Designing a nanobody against a LacI family regulator

The target is a LacI family DNA-binding transcriptional regulator from Alloscardovia omnicolens, possibly a single domain of it.

Target sequence: MVKRRSRIDLVDRLIDLGHRNIGIAAIETKSHTDYPGWQGIVGRRMASVVRALKKHNLSPEDKEITVIETPCTYRGGADVFNKMWNDTNLEYRPTAIVSFSDIIALGVLGAAQQQGLRVPEDLSITGYDDLPLSTICTPRLTTVHQPITSKGRLAAESLIEQIRFDEGALPVSHKKLGTALIVRESVGTAPLNK

Starting nanobody, numbered sequentially along the chain: QVQLVESGGGLVQAGGSLRLSCAASGFTVSSYDMRWYRQAPGKEREWVAAISKSDGSTYYADSVKGRFTISRDNAKNTVYLQMNSLKPEDTAVYYCNVNLGPGGRLDDLYWGQGTQVTVSA

Co-folded model of the target and the binder:
Amino acid sequence: MVKRRSRIDLVDRLIDLGHRNIGIAAIETKSHTDYPGWQGIVGRRMASVVRALKKHNLSPEDKEITVIETPCTYRGGADVFNKMWNDTNLEYRPTAIVSFSDIIALGVLGAAQQQGLRVPEDLSITGYDDLPLSTICTPRLTTVHQPITSKGRLAAESLIEQIRFDEGALPVSHKKLGTALIVRESVGTAPLNK
Amino acid sequence: QVQLVESGGGLVQAGGSLRLSCAASGFTVSSYDMRWYRQAPGKEREWVAAISKSDGSTYYADSVKGRFTISRDNAKNTVYLQMNSLKPEDTAVYYCNVNLGPGGRLDDLYWGQGTQVTVSA
């Protein structure tokens, strides 16, 4: 595994590889509302995607971009793939799907392969988290590594700070976390004409 | 008003053939990608076949490749699914579908009521 401390977004890399029709398999927030900060985590991942798209004169509302929110599950990923590949207008089928978690990405991968696609030759797939499963799937999953233990501690510390400052709005604690793009085999150049 | 009406389903023996029709109104079938889906009892609806608006290219799920053929008749504004070498696992309600929305948007999907296909062993 190659670790890089990088500000390079997965979307920037995909566009540099020629991808224009991009699917965003986002995480729905309503089924995870019991954990403080969950919406912030999902929101930051979406904001990163939007920022990278904007750099390339794209937005989530553009005809080239398909955004679907799904539960953070393998089945959610499979369902998202089926919608993005089968329900969209055929000329706008994504050539790359950016998943907000490795578990979703594995669902996308399984569903794509079941439909006869080769990854990455026909479809590029990325995940997020760098879970161990990302290294044992075929192809191995390009993803984003985050220090999950440090993130858990920071979330707990932020919650404790909010409890202790009980007199109004607390300052939001923004701690930079070392994230790194982990390049594996699930991303390739955009396929020429389908 | 947009409408899709499927017909041609029925009971057939394994190895037999059926042709399904999807009559469209409220839009021109040649202007949009047209699709067939199916839903077996207790299962999720799954995509079966598509025909492209642009060049009429056809696409099939692996489970039906070589056995099913999607086509359209623009004069009749109708899409067909020719189903050959039918198997019991092809038993399902078959739906046609169109996406009238632009690009990759999914908020303008229209479905027919479906037609039942039953394949006996």
């Amino acid at each position: 595994m190659v670790k890089r401390r990088s500000r390079i977004d997965l979307v920037d890399r995909l566009i540099d590889l020629g991808h224009r029709n991009i699917g965003i398999a986002a995480i729905e927030t309503k089924s995870h509302t019991d954990y403080p900060g969950w919406q912030g985590i999902v929101g930051r991942r979406m904001a990163s995607v939007v920022r990278a798209l904007k750099k390339h004169n794209l937005s989530p509302e553009d005809k080239e971009i398909t955004v679907i929110e799904t539960p953070c599950t393998y089945r959610g990923g499979a369902d998202v793939f089926n919608k993005m590949w089968n329900d969209t207008n055929l000329e706008y089928r994504p050539t790359a799907i950016v998943s907000f978690s490795d578990i979703i990405a594995l669902g996308v991968l399984g569903a794509a392969q079941q439909q006869g696609l080769r990854v990455p030759e026909d479809l590029s797939i990325t995940g997020y988290d760098d879970l161990p499963l990302s290294t044992i799937c075929t192809p191995r999953l390009t993803t984003v590594h985050q220090p999950i233990t440090s993130k858990g501690r920071l979330a707990a510390e932020s919650l404790i700070e909010q409890i202790r400052f009980d007199e109004g709005a607390l300052p939001v604690s923004h701690k930079k976390l070392g994230t790194a793009l982990i390049v594996r085999e699930s991303v390739g150049t955009a396929p020429l004409n389908k | 008003q947009v409408q899709l009406v499927e017909s041609g389903g029925g009971l057939v023996q394994a190895g037999g053939s059926l042709r399904l029709s999807c009559a469209a109104s409220g839009f021109t079938v040649s202007s949009y990608d047209m699709r067939w889906y199916r839903q077996a009892p207790g299962k999720e609806r799954e995509w079966v076949a598509a025909i492209s608006k642009s060049d009429g290219s056809t696409y099939y799920a692996d489970s039906v490749k070589g056995r099913f053929t999607i086509s359209r008749d623009n004069a009749k504004n109708t899409v067909y699914l020719q189903m050959n070498s039918l198997k019991p696992e092809d038993t399902a309600v078959y739906y046609c579908n169109v996406n009238l929305g632009p690009g990759g948007r999914l908020d303008d999907l229209y479905w027919g009521q479906g037609t039942q296909v039953t394949v006996s062993a």

All structures and binding outcomes here are predictions drawn from modeled interfaces, not measurements.

1. The first round makes G104N+L106M in the binder's CDR3, and predicted affinity is much lower. In the starting design, G104 hydrogen-bonds through its backbone to target K63 and T66, while L106 rests against target I68, D87 and T88. The variant has no reliable pose. Glycine may allow a close approach that asparagine obstructs, but methionine could also be responsible.

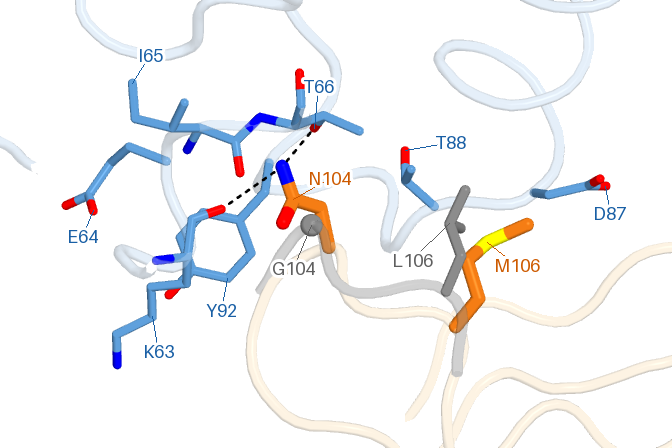
G104N+L106M near target K63, T66, D87 and T88, with old side chains gray, new ones orange and target residues blue. Each close-up shows one of several predicted models, with close polar atoms joined by dashes; the text goes by what most predictions agree on, which may be fewer bonds.

2. With D33N+R35P in CDR1, predicted affinity falls far below that of the current lead, still the starting design. Binder D33 hydrogen-bonds to the backbone of target L90 and packs against that residue, and R35 bonds to the backbones of target D87 and T88. Proline cannot donate such bonds, which may explain why no dependable pose emerges.

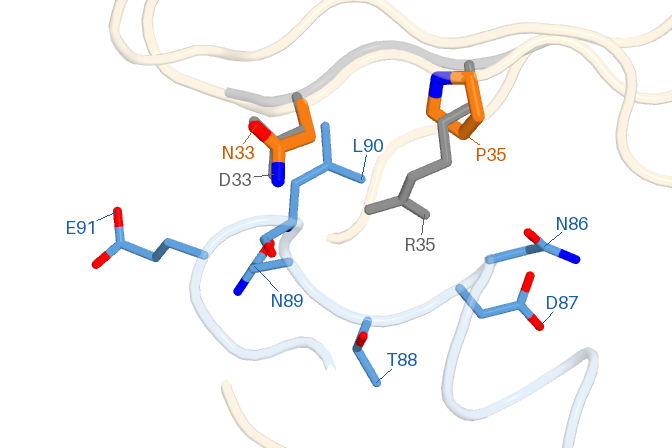
D33N+R35P overlaid on the earlier pose, beside target N86 through E91.

3. D33N+Y59S also gives much lower predicted affinity. In the current lead, D33 and the CDR2 ring of Y59 both lie against target L90. Serine offers little surface to cover a leucine, a plausible cost. The variant's placement is uncertain, however, and D33N remains a suspect too.

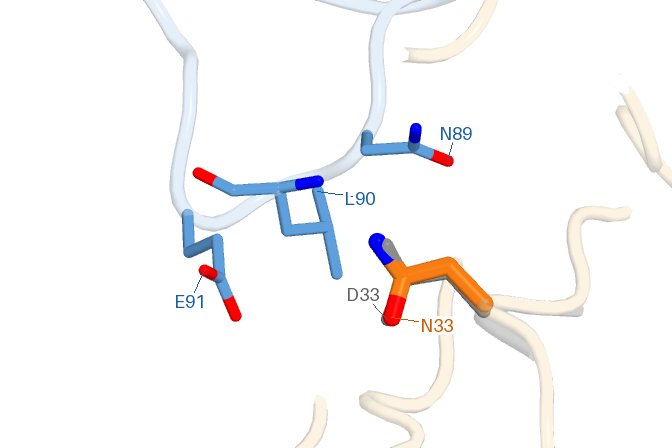
D33N overlaid on the earlier pose, near target N89, L90 and E91.

4. Predicted affinity is far lower for G101S+G103E. Both of these CDR3 glycines use their backbones to hydrogen-bond with N89 in a target loop. Added side chains could crowd that approach or alter the bend of CDR3, but there is no trustworthy pose to inspect.

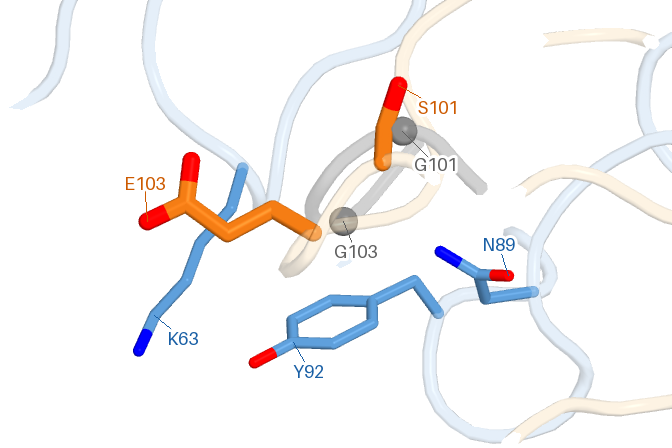
G101S+G103E overlaid on the earlier pose, near target K63, N89 and Y92.

5. Next comes G101H+G104R, with much lower predicted affinity. The original glycines tie CDR3 to target N89, K63 and T66 through backbone bonds. Histidine and arginine add considerable bulk, and arginine may bring positive charge near K63. These remain inferences, since the variant cannot be placed with confidence.

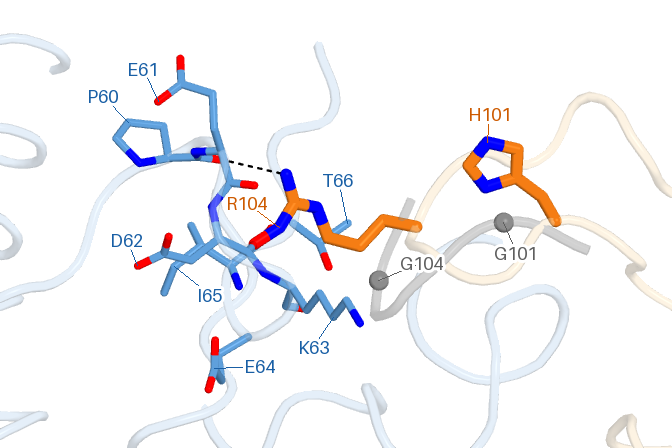
G101H+G104R beside target P60 through T66.

6. R35K+S54K gives higher predicted affinity and becomes the current lead. In CDR1, R35 bonded to the backbones of target D87 and T88; K35 bonds to those of N86 and T88 and packs against L90. Binder L106 also trades target I68 for K83. Lysine's compact charged tip may suit the backbone oxygens where the target's helix ends. Position 54, in CDR2, makes no lasting contact before or after, although an indirect contribution is possible.

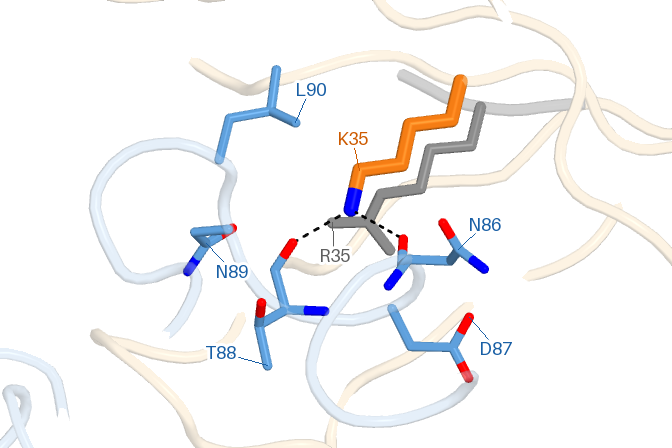
R35K beside target N86, D87, T88, N89 and L90.

7. G104T+L106Q leaves predicted affinity much lower than the current lead's. Binder T104 loses glycine's backbone bond to target K63, but bonds to I65 and T66 and packs against T66, T88 and Y92. Q106 bonds to the backbone of target K83 while giving up leucine's packing on D87 and T88, and binder K35 leaves L90. The new hydrogen bonds apparently fail to make up for the lost fit.

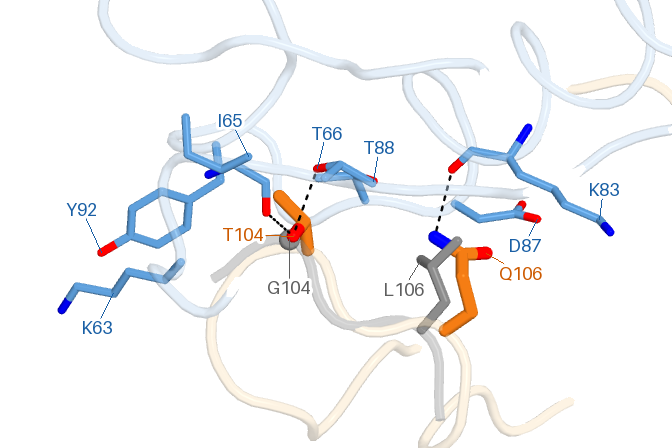
G104T+L106Q among target K63, I65, T66, K83, D87, T88 and Y92.

8. For I51F+G103W, predicted affinity is far lower. Binder I51 in CDR2 only grazes target L90, whereas G103 makes a backbone bond to N89. No convincing pose is found. Tryptophan may be too large for this turn, or phenylalanine may disturb the nanobody's own packing.

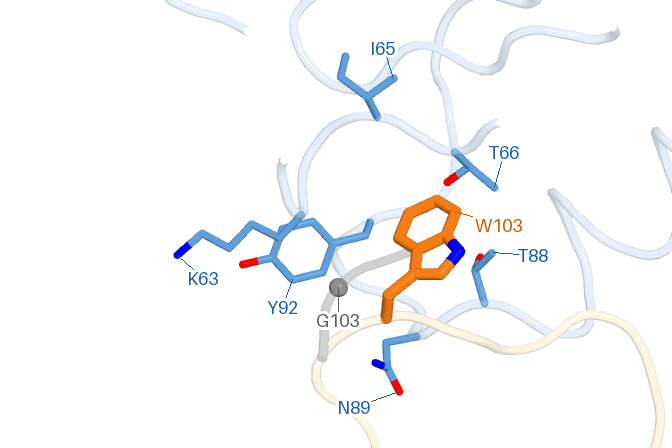
G103W overlaid on the earlier pose, near target K63, T88, N89 and Y92.

9. N99Q+L106A, both in CDR3, likewise brings much lower predicted affinity. Binder N99 bonds to the backbone of target D87, and L106 covers K83, D87 and T88. Glutamine extends the amide by one carbon, while alanine removes most of the packing surface. Either could account for the lack of a settled pose.

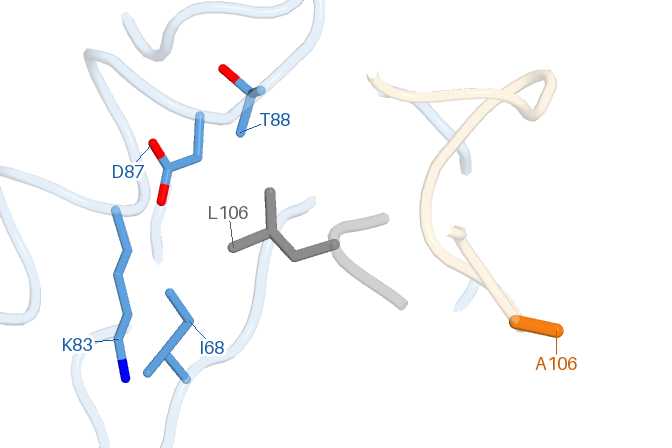
L106A overlaid on the earlier pose, near target I68, K83, D87 and T88.

10. With G101S+L106I, predicted affinity is much higher, and both changes join the current lead. Binder I106 keeps leucine's contacts with target K83, D87 and T88 and also reaches I68, on a strand. S101 preserves the backbone bond to target N89, and binder N99 gains a bond to N89 as well, though K35 no longer packs against L90. Isoleucine's branching may fit better between helix and strand, and serine may steady the loop; their shares cannot be separated. Serine's acceptability here casts suspicion on G103E in round 4.

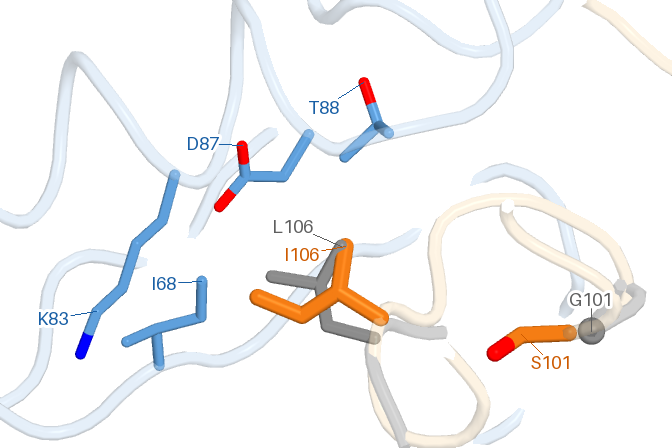
G101S+L106I with target I68, K83, D87 and T88.

11. G103A+I106V yields lower predicted affinity. Binder A103 keeps the backbone bond to target N89 and adds packing against K63 and Y92, but the shorter V106 no longer reaches I68. Binder G104 swaps its bonds to K63 and T66 for one to T88, N99 loses N89, and framework W47 picks up target Q115. Even one carbon added here and removed there seems enough to unsettle CDR3.

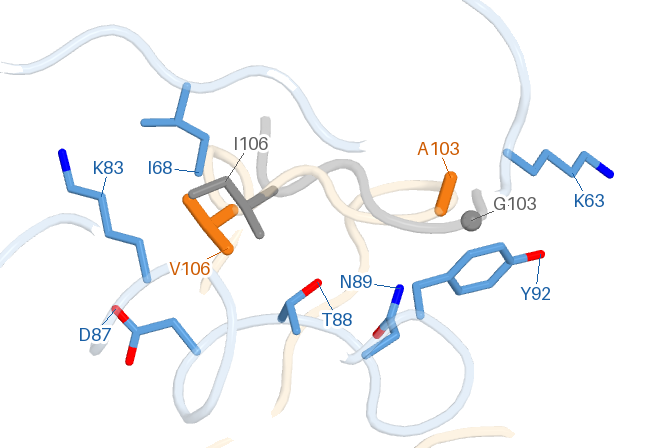
G103A+I106V near target K63, I68, K83, D87, N89 and Y92.

12. Predicted affinity is much lower after N99F+I106R. Phenylalanine cannot reproduce the side-chain hydrogen bonding of binder N99, which engages target D87 and N89. Arginine would put a positive charge where I106 meets target I68 and K83. Both look like poor chemical matches, though the pose is too uncertain to confirm either.

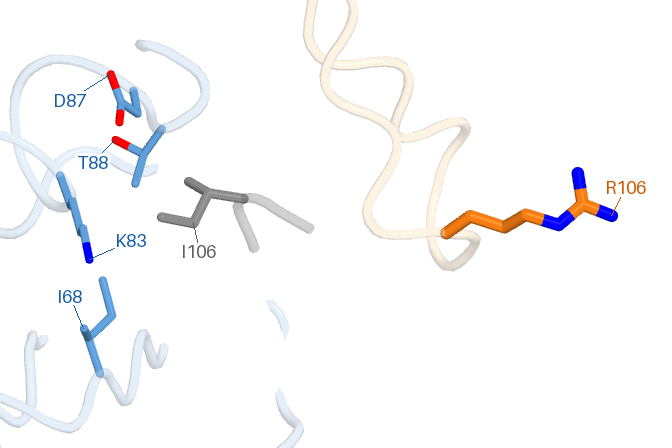
I106R overlaid on the earlier pose, near target I68, K83, D87 and T88.

13. S101G+G104W gives far lower predicted affinity. The restored G101 still bonds to target N89, but binder N99 and G103 lose their bonds to it, while D33 now packs against it. W104 abandons target K63 and T66 to lie against I68, K83 and D87, hydrogen-bonding to the last. It thus moves onto the patch used by I106, which suggests a distorted loop.

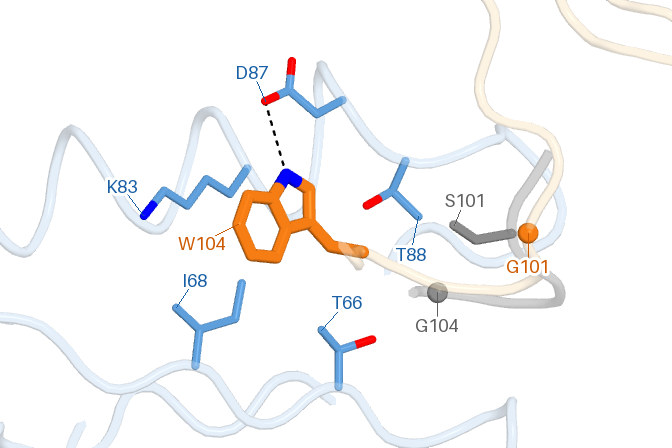
S101G+G104W with target T66, I68, K83, D87 and T88, the old binder overlaid on the new pose.

14. The pair P102I+G103R has much lower predicted affinity. Binder P102 scarcely touches target N89, but its ring may shape the turn that lets G103 bond there. Arginine would also add bulk and positive charge near target K63. No reliable pose is available to distinguish these explanations.

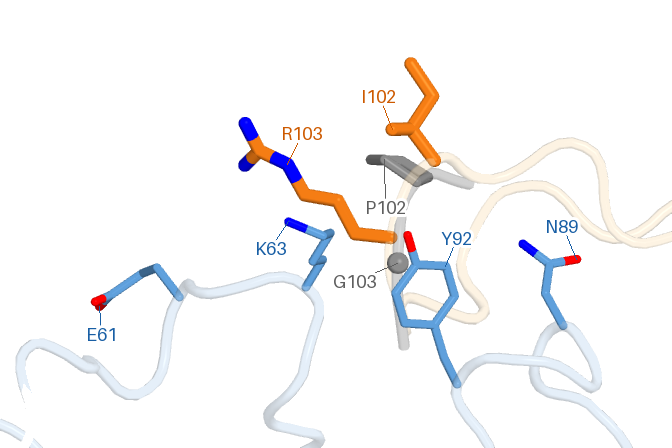
P102I+G103R near target E61, K63, N89 and Y92.

15. For I51W+N99K, predicted affinity is again far lower, with no well-defined pose. Binder I51 has only a glancing contact with target L90, so tryptophan might act through the nanobody's fold. Lysine can donate hydrogen bonds, but it is longer than N99 and charged, and may be unable to bridge target D87 and N89.

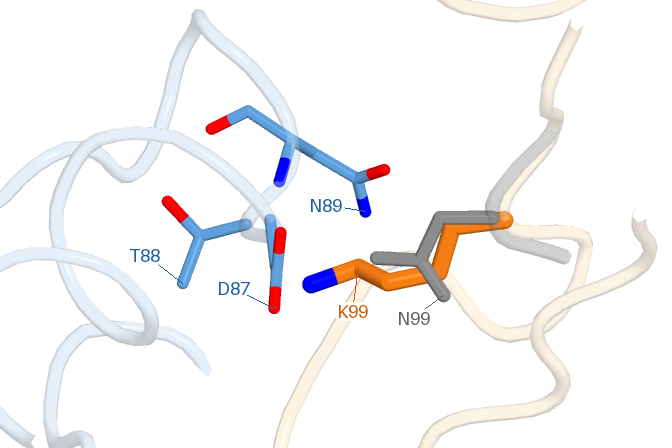
N99K overlaid on the earlier pose, beside target D87, T88 and N89.

16. S52Q+G103P results in much lower predicted affinity. In CDR2, S52 brushes target L90, and Q52 does little more, brushing L90 and E91. Binder P103 packs against target K63 and Y92 but loses the bond to N89. The pose shifts, and the backbone bonds from S101 to N89 and from G104 to K63 disappear. Proline's rigidity is a plausible cause.

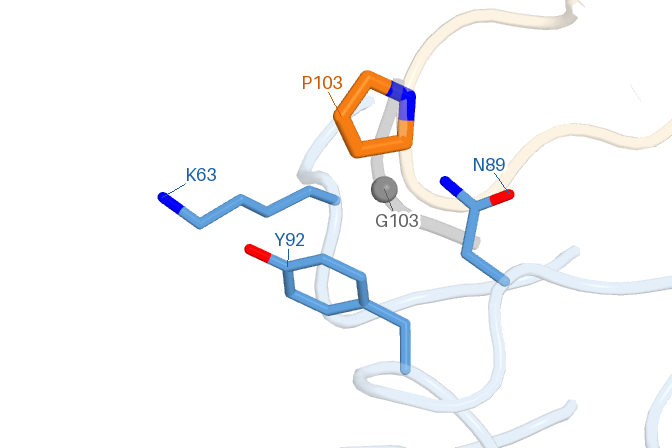
G103P beside target K63, N89 and Y92.

17. With K35T+N99Y, predicted affinity is far lower. In the current lead, K35 bonds to the backbones of target N86, D87 and T88, and N99 bonds to D87 and N89. Threonine is probably too short and tyrosine too bulky to maintain this network, and the variant finds no credible pose.

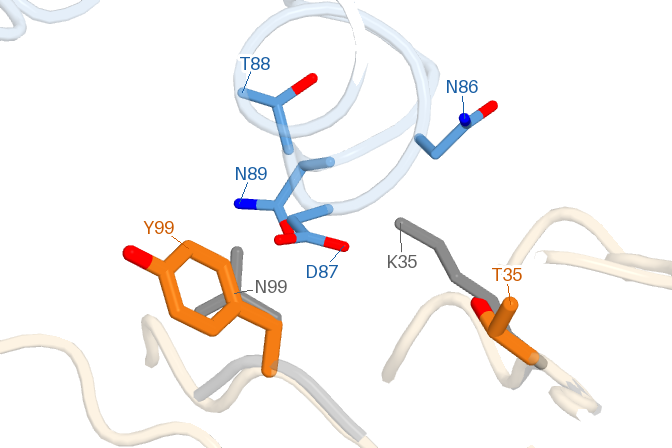
K35T+N99Y overlaid on the earlier pose, beside target N86 through N89.

The best design overall is the one from round 10, carrying R35K+S54K+G101S+L106I. Its predicted affinity is much higher than the starting design's, and its interface is modeled with confidence.

Final sequence: QVQLVESGGGLVQAGGSLRLSCAASGFTVSSYDMKWYRQAPGKEREWVAAISKKDGSTYYADSVKGRFTISRDNAKNTVYLQMNSLKPEDTAVYYCNVNLSPGGRIDDLYWGQGTQVTVSA

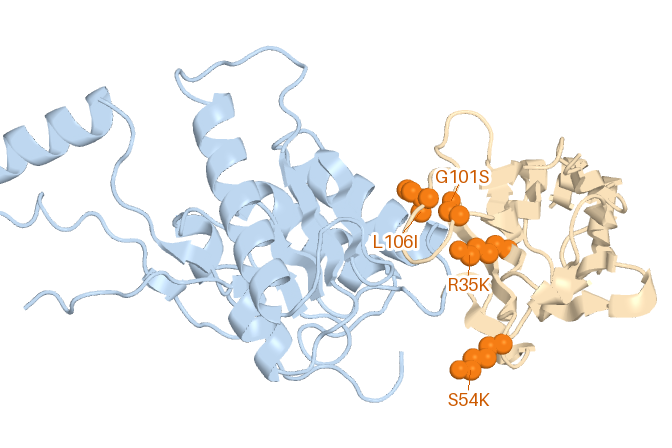
The final complex, with the target pale blue, the binder pale orange and side chains that differ from the start as orange spheres.

The predictions favor a binder that grips the target's helix end and loop from N86 to L90, largely through the target's backbone. Lysine at binder position 35 and asparagine at 99 supply central hydrogen bonds, supported by framework Y37, which bonds to N86 and D87. Binder D33, A50 and Y59 surround target L90, while W47 and L109 pack against N86 and D87, respectively. Framework E44 forms a salt bridge with target R75, though it also lies near the like-charged D79.

In CDR3, the predictions favor a small residue at 101, with serine in the best design, and glycines at 103 and 104, whose backbones reach target N89, K63 and T66. Position 106 appears best served by a branched hydrophobic side chain long enough to span target I68, K83, D87 and T88, as isoleucine does.

They disfavor adding side chains at 103 or 104, replacing N99, putting proline or threonine at 35, and making 106 shorter or polar. Every change was tested with a partner, so these preferences for individual positions are inferences. Across the rounds, extra contacts that come at the expense of CDR3's backbone bonds go with lower predicted affinity.